Tuning a minibinder against a JAB domain-containing protein

The target is a JAB domain-containing protein from Sphingomonas, and this sequence may represent one domain of it: MKLAISSCVIELVQSASKQARPNEACGLLFGTTDRIGRATIAANVAPDPRRHFEIDPAALFVALRAERAGGERLAGYWHSHPSGIARPSATDLAMAAPDGRLWLIEADGELTAWRAPASPGDTFRPVDWVID

The starting design is a minibinder of 74 residues: RLLRRLTYTPSGRSLEVFDEEDIDPDAEVRVEARRGEARRTMTYPKRYATPEDIEDVFGIKPGDLAEVKVYLLQ

Predicted starting complex, target first:
């Protein structure tokens, strides 16, 4: 089954990524397993934001708590790679919770989609997607 | 200074609490999760260091073997 990503999400991610260069941009994705209809931009609070991302904890925990309380599903995360490589880095894998959430990665306008590992020891799994 | 330790085994979760009285919920804590050889650390306000929040953000599931330590950051 293919993942559908709203054109407004794609445009937001591409625009925010361009504007943040040379820093990594990041934020949250909302939707279902099969469709992403909304994204937000979060502050990147990593000590070295040119090479790494760390989503502002306030934004992250507000979204996690809202989901746990029955609100909008936090489908995953997005971030950009100013390096030009739209693939999970070794750091992305080391920092990913083994929760199977969606990761959308932007580099130079290209977007790729991935599932975080479902268990410790697994790797990111690529996801085919289409514009909705 | 260690404020909490959560220990996860196949039989359940245990929580140890150390001297947390009068600590501002907005005080920064360092949260260190260990799962086998893997270690992850996050820093954020103490208000988000509840067992449920920790489990959500670190992806800890029932039956996992894990240890989480919460330290007050000065």
């Amino acid at each position: 089954m293919k993942l559908a990503i709203s054109s407004c999400v794609i445009e937001l991610v591409q625009s925010a990524s361009k504007q943040a260069r040379p820093n990594e941009a990041c934020g949250l994705l909302f939707g279902t397993t099969d469709r992403i209809g909304r994204a937000t931009i979060a502050a990147n609070v990593a000590p070295d934001p040119r090479r790494h991302f760390e989503i502002d904890p306030a934004a992250l925990f507000v979204a996690l708590r809202a989901e746990r309380a029955g609100g909008e599903r936090l489908a995953g995360y997005w971030h950009s790679h100013p390096s030009g490589i739209a693939r999970p880095s070794a750091t992305d894998l080391a920092m990913a919770a083994p929760d199977g959430r969606l990761w959308l990665i932007e580099a130079d306008g290209e977007l790729t989609a991935w599932r975080a590992p479902a268990s410790p020891g697994d790797t990111f799994r690529p996801v085919d997607w289409v514009i909705d | 200074r260690l404020l909490r330790r959560l220990t996860y085994t196949p039989s359940g979760r245990s929580l140890e609490v150390f001297d947390e009285e009068d600590i501002d919920p907005d005080a920064e804590v360092r949260v260190e999760a260990r799962r086998g050889e893997a270690r992850r650390t996050m820093t954020y306000p103490k208000r988000y260091a509840t067992p449920e929040d920790i489990e959500d953000v670190f992806g800890i599931k029932p039956g996992d073997l894990a240890e989480v330590k919460v330290y007050l950051l000065q």

Every structure and binding effect described here is computed, and none is measured.

The first mutant carries V57F. In the starting design, Val57 sits on the binder's helix and rests against the target's Phe61 and Leu64. With this edit, predicted binding drops sharply. The new ring meets the target's Leu60 and Phe61 but misses Leu64, and the binder's Met42 picks up the target's Glu54. Phenylalanine may be too bulky to sit where valine does without shifting the binder. The starting design remains the current lead.

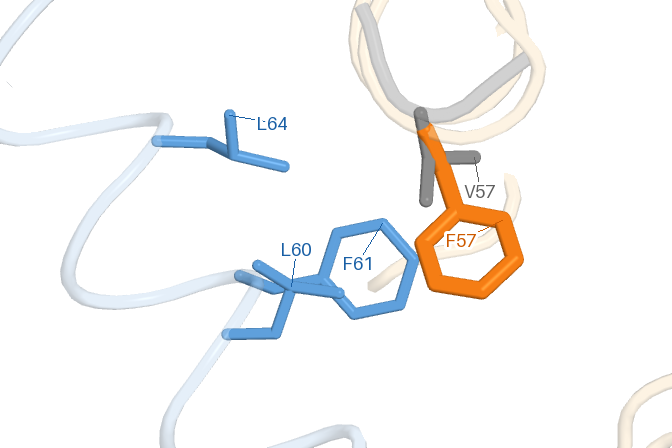
V57F beside the target's Leu60, Phe61 and Leu64, with the old side chain in gray, the new one in orange and target residues in blue. In every panel, a dashed line is a polar contact in that particular model; the text follows the consensus of the predictions, so the two can differ.

Y44A removes the ring of Tyr44, which extends from the binder's fourth strand to lie against the target's Pro57 and Phe61. Modelled binding with Y44A worsens greatly. The mutant cannot be placed on the target with confidence, so there are no new contacts to read. Proline and phenylalanine both make good partners for an aromatic ring, and alanine's methyl group is probably too small to cover them.

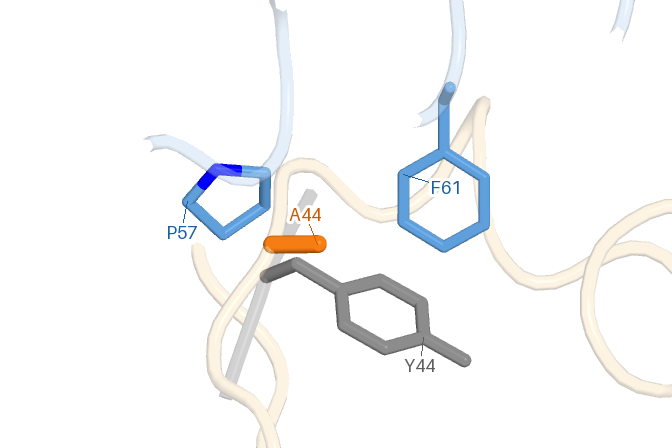
Y44A with the target's Pro57 and Phe61.

D53S changes Asp53 on the binder's helix, which touches the target's Phe61 and forms salt bridges with its Arg65 and Arg68. For this variant, we'd expect binding to be far weaker than the current lead's. Again, no reliable bound arrangement emerges. Serine is shorter than aspartate and uncharged, so the likely cost is the loss of a negative charge positioned to serve both arginines.

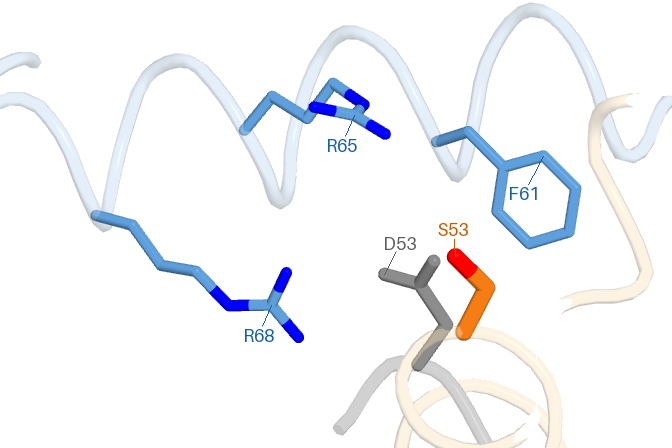
D53S with the target's Phe61, Arg65 and Arg68.

V57Y returns to the binder's Val57, the helix residue lying against the target's Phe61 and Leu64. Placed in the current lead, it seems unfavorable to predicted binding. Like phenylalanine, tyrosine trades the target's Leu64 for Leu60 while keeping Phe61, and the binder's Met42 again reaches the target's Glu54. The penalty is smaller this time, but the shared pattern suggests that the spot suits a compact side chain.

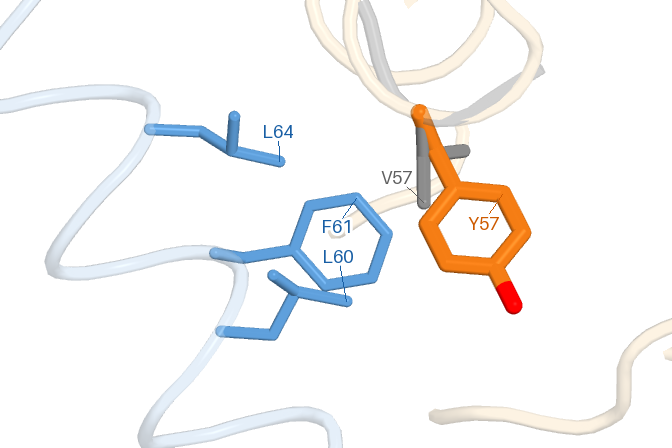
V57Y beside the target's Leu60, Phe61 and Leu64.

R35Q sits on the binder's third strand, where Arg35 only grazes the target's loop residues Pro98 and Pro120. With this edit, binding to the target rises in the model. Gln35 settles against the target's Pro120. Proline offers no charge for an arginine to pair with, so a shorter, neutral side chain may lie more comfortably beside it. R35Q is carried forward into the current lead.

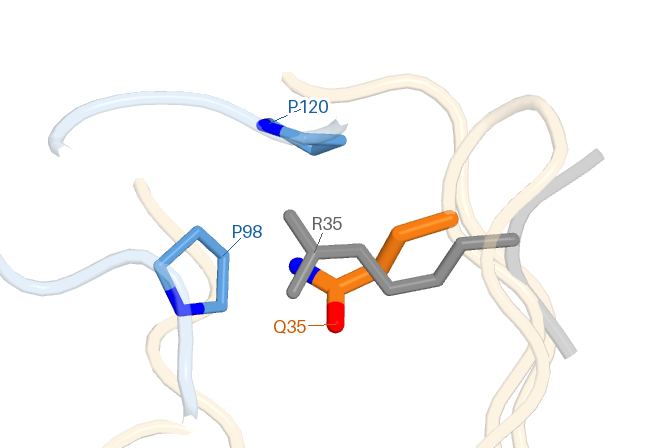
R35Q with the target's Pro98 and Pro120.

R40F replaces Arg40 on the binder's fourth strand, which in the current lead runs along the target's Met95, Ala96 and Ala97. Predicted binding with R40F worsens. The ring contacts the target's Ala96, Ala97 and Pro98, and the binder's Ala38 gains the target's Pro120. However, the binder's Val57 loses touch with the target's Leu60, and the binder's Lys61 loses its hydrogen bond to the backbone of the target's Ala118. Accommodating a rigid ring here may disturb the fit elsewhere.

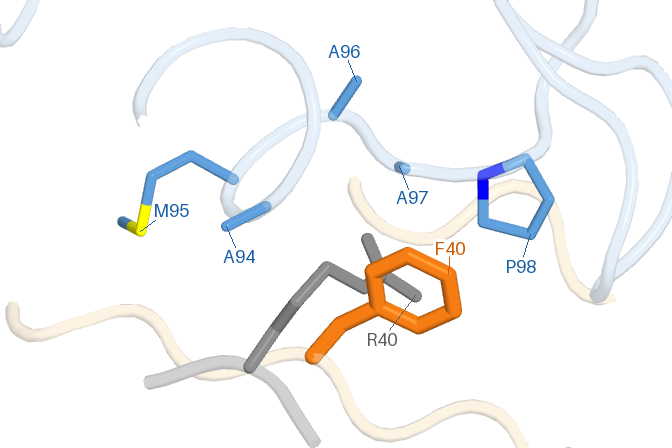
R40F along the target's stretch from Ala94 to Pro98.

L15S changes Leu15 on the binder's second strand, which has no lasting contact with the target. For this variant, we'd expect stronger binding than the current lead's. Ser15 has no lasting contact either, so the contacts don't explain the gain, though an indirect effect on the binder's fold is possible. The current lead now carries L15S/R35Q.

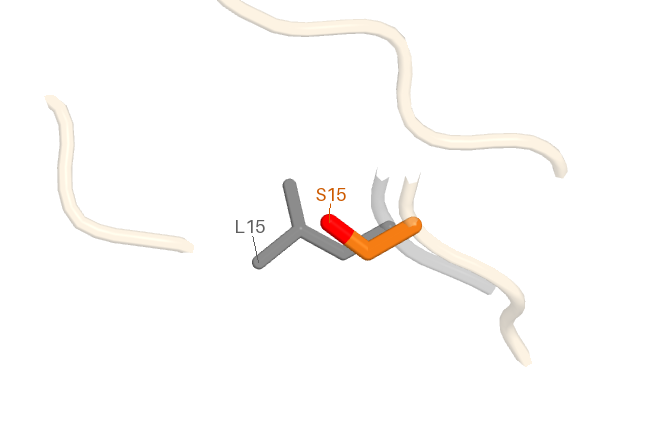
L15S on the binder, with no target residue near enough to show.

Y44F takes only the hydroxyl off the binder's Tyr44, whose ring lies against the target's Pro57 and Phe61. The edit seems inconsequential for predicted binding and is not kept. Phe44 retains both partners. Elsewhere, the binder's Arg40 now touches the target's Ala96 and hydrogen bonds to its backbone, while the binder's Asp53 adds packing against the target's Arg65. Read alongside Y44A, this suggests that the ring matters and the hydroxyl is optional.

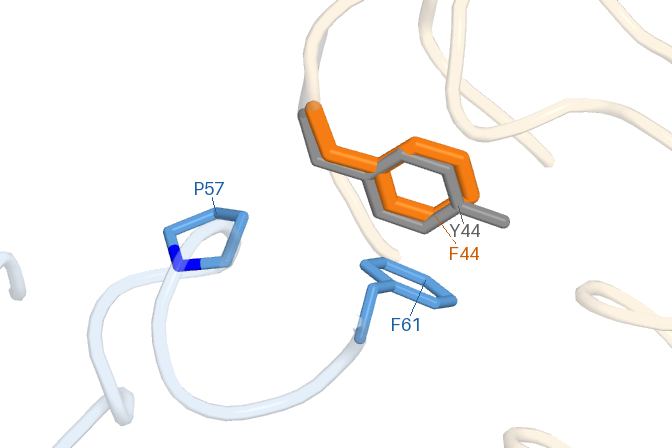
Y44F with the target's Pro57 and Phe61.

K61R alters a binder loop, where Lys61 donates a hydrogen bond to the backbone of the target's Pro98. With this edit, computed binding holds steady. Arginine keeps that bond and also reaches the backbone of the target's Ala118. Either long, positive side chain appears to serve, and the added bond may bring little because it has to compete with water. Lysine stays.

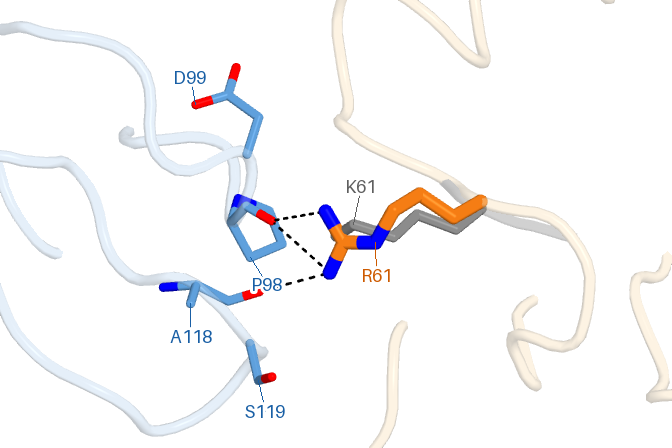
K61R near the target's Pro98, Asp99, Ala118 and Ser119.

I23V shortens Ile23, a binder loop residue that makes no consistent contact with the target. Predicted binding with I23V holds. Valine likewise stays out of the interface, and such a modest change between similar side chains probably leaves the loop much as it was. The current lead is unchanged.

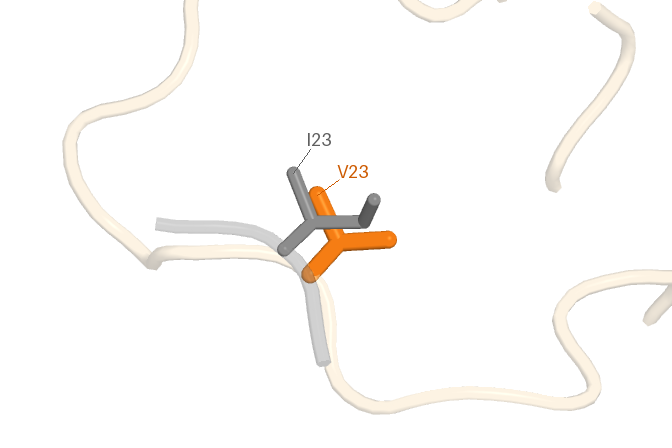
I23V on the binder, with no target residue close enough to draw.

R47K changes Arg47, in the loop leading to the binder's helix, whose backbone forms a hydrogen bond with the target's Arg65. For this variant, we'd expect binding on par with the current lead's. Lys47 makes the same bond. Because the binder's main chain supplies the interaction, exchanging one long, positive side chain for another probably matters little. Arg47 is retained.

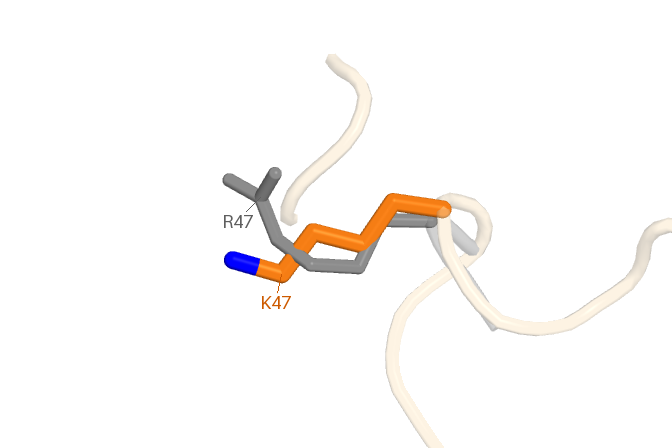
R47K on the binder, shown without any target residue.

G59N adds a side chain at Gly59, just past the binder's helix, where the loop only brushes the target's Ala97, Pro98 and Asp99. In the current lead, this seems unfavorable to modelled binding. Asn59 hydrogen bonds to the backbone of the target's Pro98 and leans on its Asp99. Meanwhile the binder's Lys61 loses its own bond to that proline, and the binder's Arg40 trades the target's Met95 for Ala96. The new contacts may displace more useful ones.

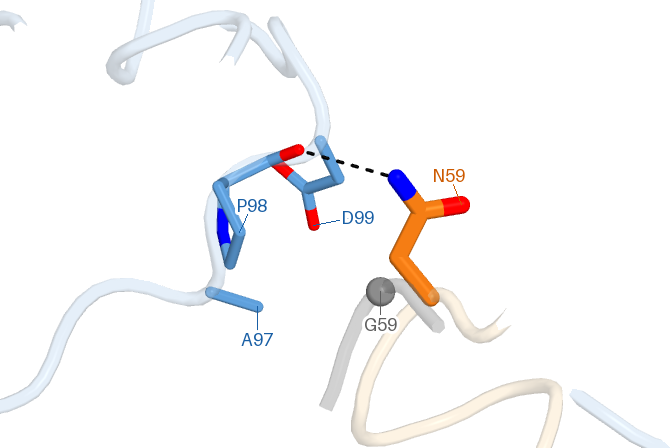
G59N beside the target's Ala97, Pro98 and Asp99.

P45I replaces Pro45 on the binder's fourth strand, which rests against the target's Pro57. With this edit, predicted binding drops steeply. The mutant has no dependable placement on the target, leaving the cause uncertain. Proline restricts the backbone in a way isoleucine cannot, and it may help position the binder's nearby Tyr44 and Tyr48 as well as making its own contact.

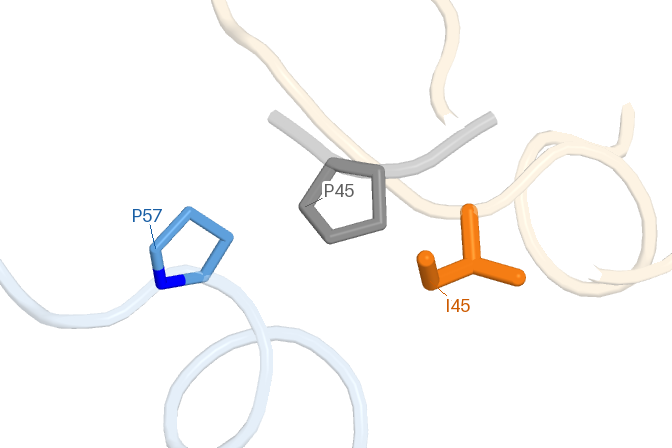
P45I with the target's Pro57.

E52Y changes Glu52 on the binder's helix, which lies against the target's Arg68 and also hydrogen bonds to it through the binder's backbone. Computed binding with E52Y worsens greatly. Tyr52 still touches that arginine, but the hydrogen bond is gone, and the binder's Tyr48 loses the target's Pro57. The lost negative charge, the ring's bulk or both could be responsible.

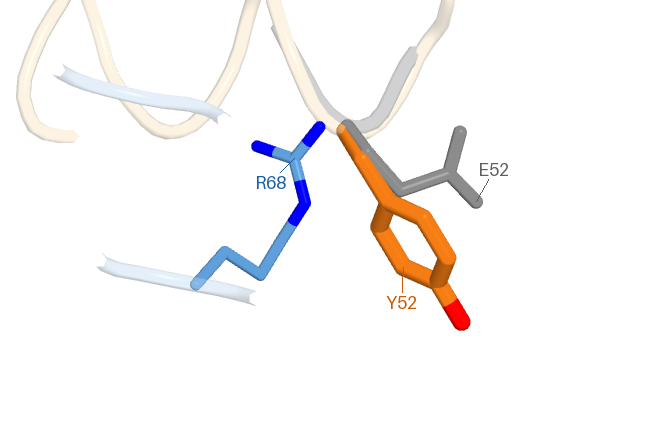
E52Y with the target's Arg68.

F58S shrinks Phe58, a residue on the binder's helix that only skims the target's Ala97 and Pro98. For this variant, we'd expect weaker binding than the current lead's. Ser58 skims the same residues, but the binder's Arg40 loses the target's Met95, and the binder's Lys61 no longer bonds to the target's Pro98. Phenylalanine may act mainly within the binder, supporting the residues that face the target's loop.

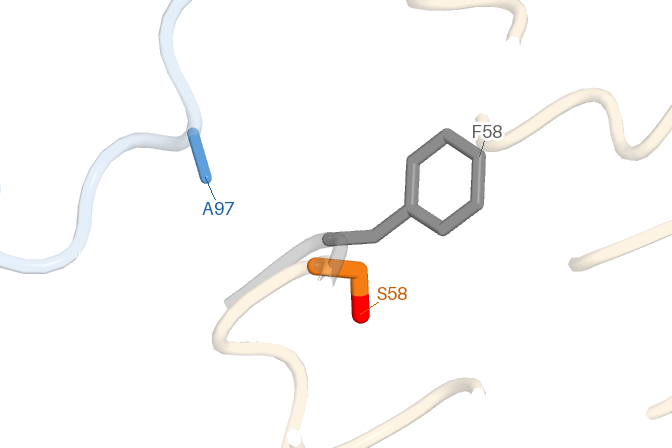
F58S near the target's Ala97.

R40V shortens the binder's Arg40, which in the current lead stretches across the target's Ala94, Met95 and Pro98. The edit seems unfavorable to predicted binding. Valine makes only glancing contact with the target from Met95 to Pro98, and the binder's Lys61 loses its bond to that proline. The binder's Ala38 gains the target's Pro120, and the backbone of the binder's Asp56 bonds to the target's Arg101, but these apparently do not make up for arginine's reach.

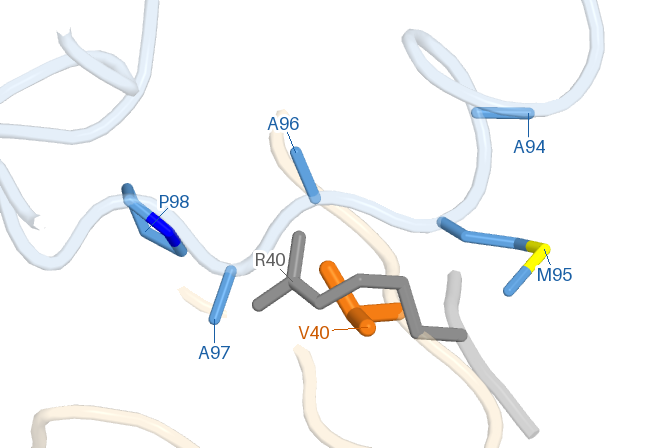
R40V along the target's stretch from Ala94 to Pro98.

E52D trims a carbon from the binder's Glu52, which meets the target's Arg68 through packing and a backbone hydrogen bond. With this edit, modelled binding holds steady, and glutamate stays. Asp52 keeps the packing but loses the bond. Since E52Y loses that bond too, its large penalty more likely comes from charge or size, with either acid suiting the neighboring arginine.

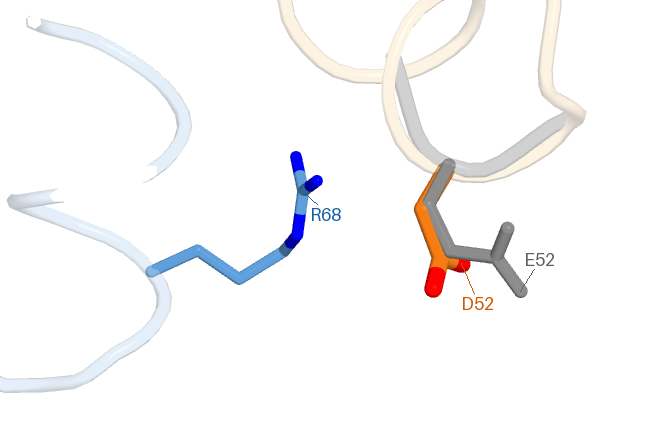
E52D with the target's Arg68.

R40W puts tryptophan in place of the binder's Arg40, the strand residue spanning the target's Ala94, Met95 and Pro98. Predicted binding with R40W worsens sharply. Trp40 hydrogen bonds to the backbone of the target's Ala96 and lies against its Ala97 and Pro98, leaving Ala94 and Met95 behind. The binder's Lys61 also loses its bond to the target's Pro98. Phenylalanine, valine and tryptophan all give up firm contact with the target's Met95, which suggests that this position needs both length and flexibility.

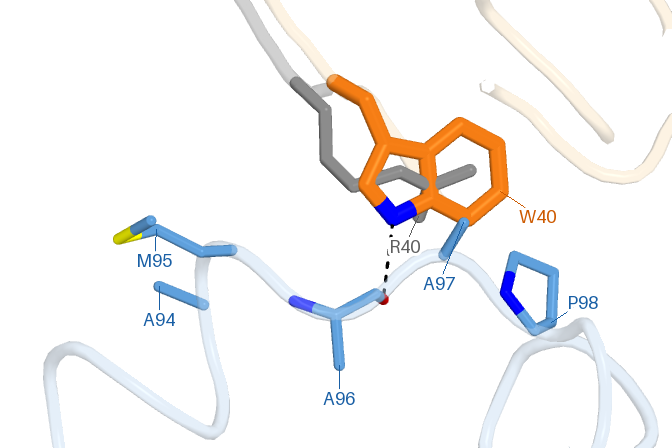
R40W along the target's stretch from Ala94 to Pro98.

F58W enlarges the binder's Phe58, the helix residue at the fringe of the target's Ala97 and Pro98. For this variant, we'd expect binding to be far weaker than the current lead's. Trp58 touches those residues just as lightly, so the contacts don't account for the drop. With serine also unfavorable here, one reading is that the binder's own packing calls for something the size of phenylalanine.

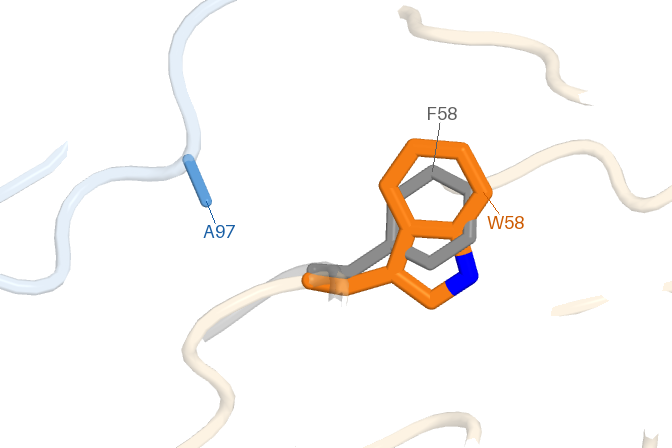
F58W near the target's Ala97.

The best design overall is L15S/R35Q, which has a confidently modelled interface and is predicted to bind better than the starting design.

Its sequence is: RLLRRLTYTPSGRSSEVFDEEDIDPDAEVRVEARQGEARRTMTYPKRYATPEDIEDVFGIKPGDLAEVKVYLLQ

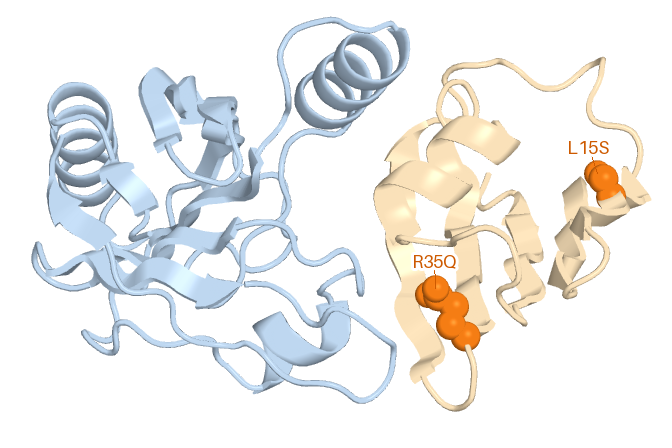
The final complex, with the target in pale blue, the binder in pale orange and the side chains changed by L15S/R35Q as orange spheres.

The predictions favor a binder that covers the target's helical patch of Pro57, Leu60, Phe61 and Leu64 with nonpolar groups of matching size. On the binder, that means an aromatic ring at position 44, either tyrosine or phenylalanine, with proline at 45 and a compact valine at 57. The binder's Tyr48 also lies on this patch, though no mutant tests it. The target's adjacent Arg65 and Arg68 appear to want acidic partners: the binder's Asp53 bridges both, the untested Asp56 pairs with the latter, and position 52 accepts glutamate or aspartate.

Around the target's Met95 and Pro98, the predictions favor long, flexible binder side chains, with arginine at 40 and lysine or arginine at 61 to reach the target's backbone. Beside the target's Pro120, they prefer neutral glutamine to arginine at binder position 35. They also favor the binder's Ser15, Phe58 and Gly59, although these make little or no direct contact.

The binder edits they discourage are aromatic rings at 40, 52 or 57, shrinking the side chain at 40 or 44, removing the charge at 53, replacing Pro45 or Gly59, and resizing Phe58. Several of these create new contacts while giving up existing ones, so a promising contact is best judged by what happens to the rest of the predicted interface.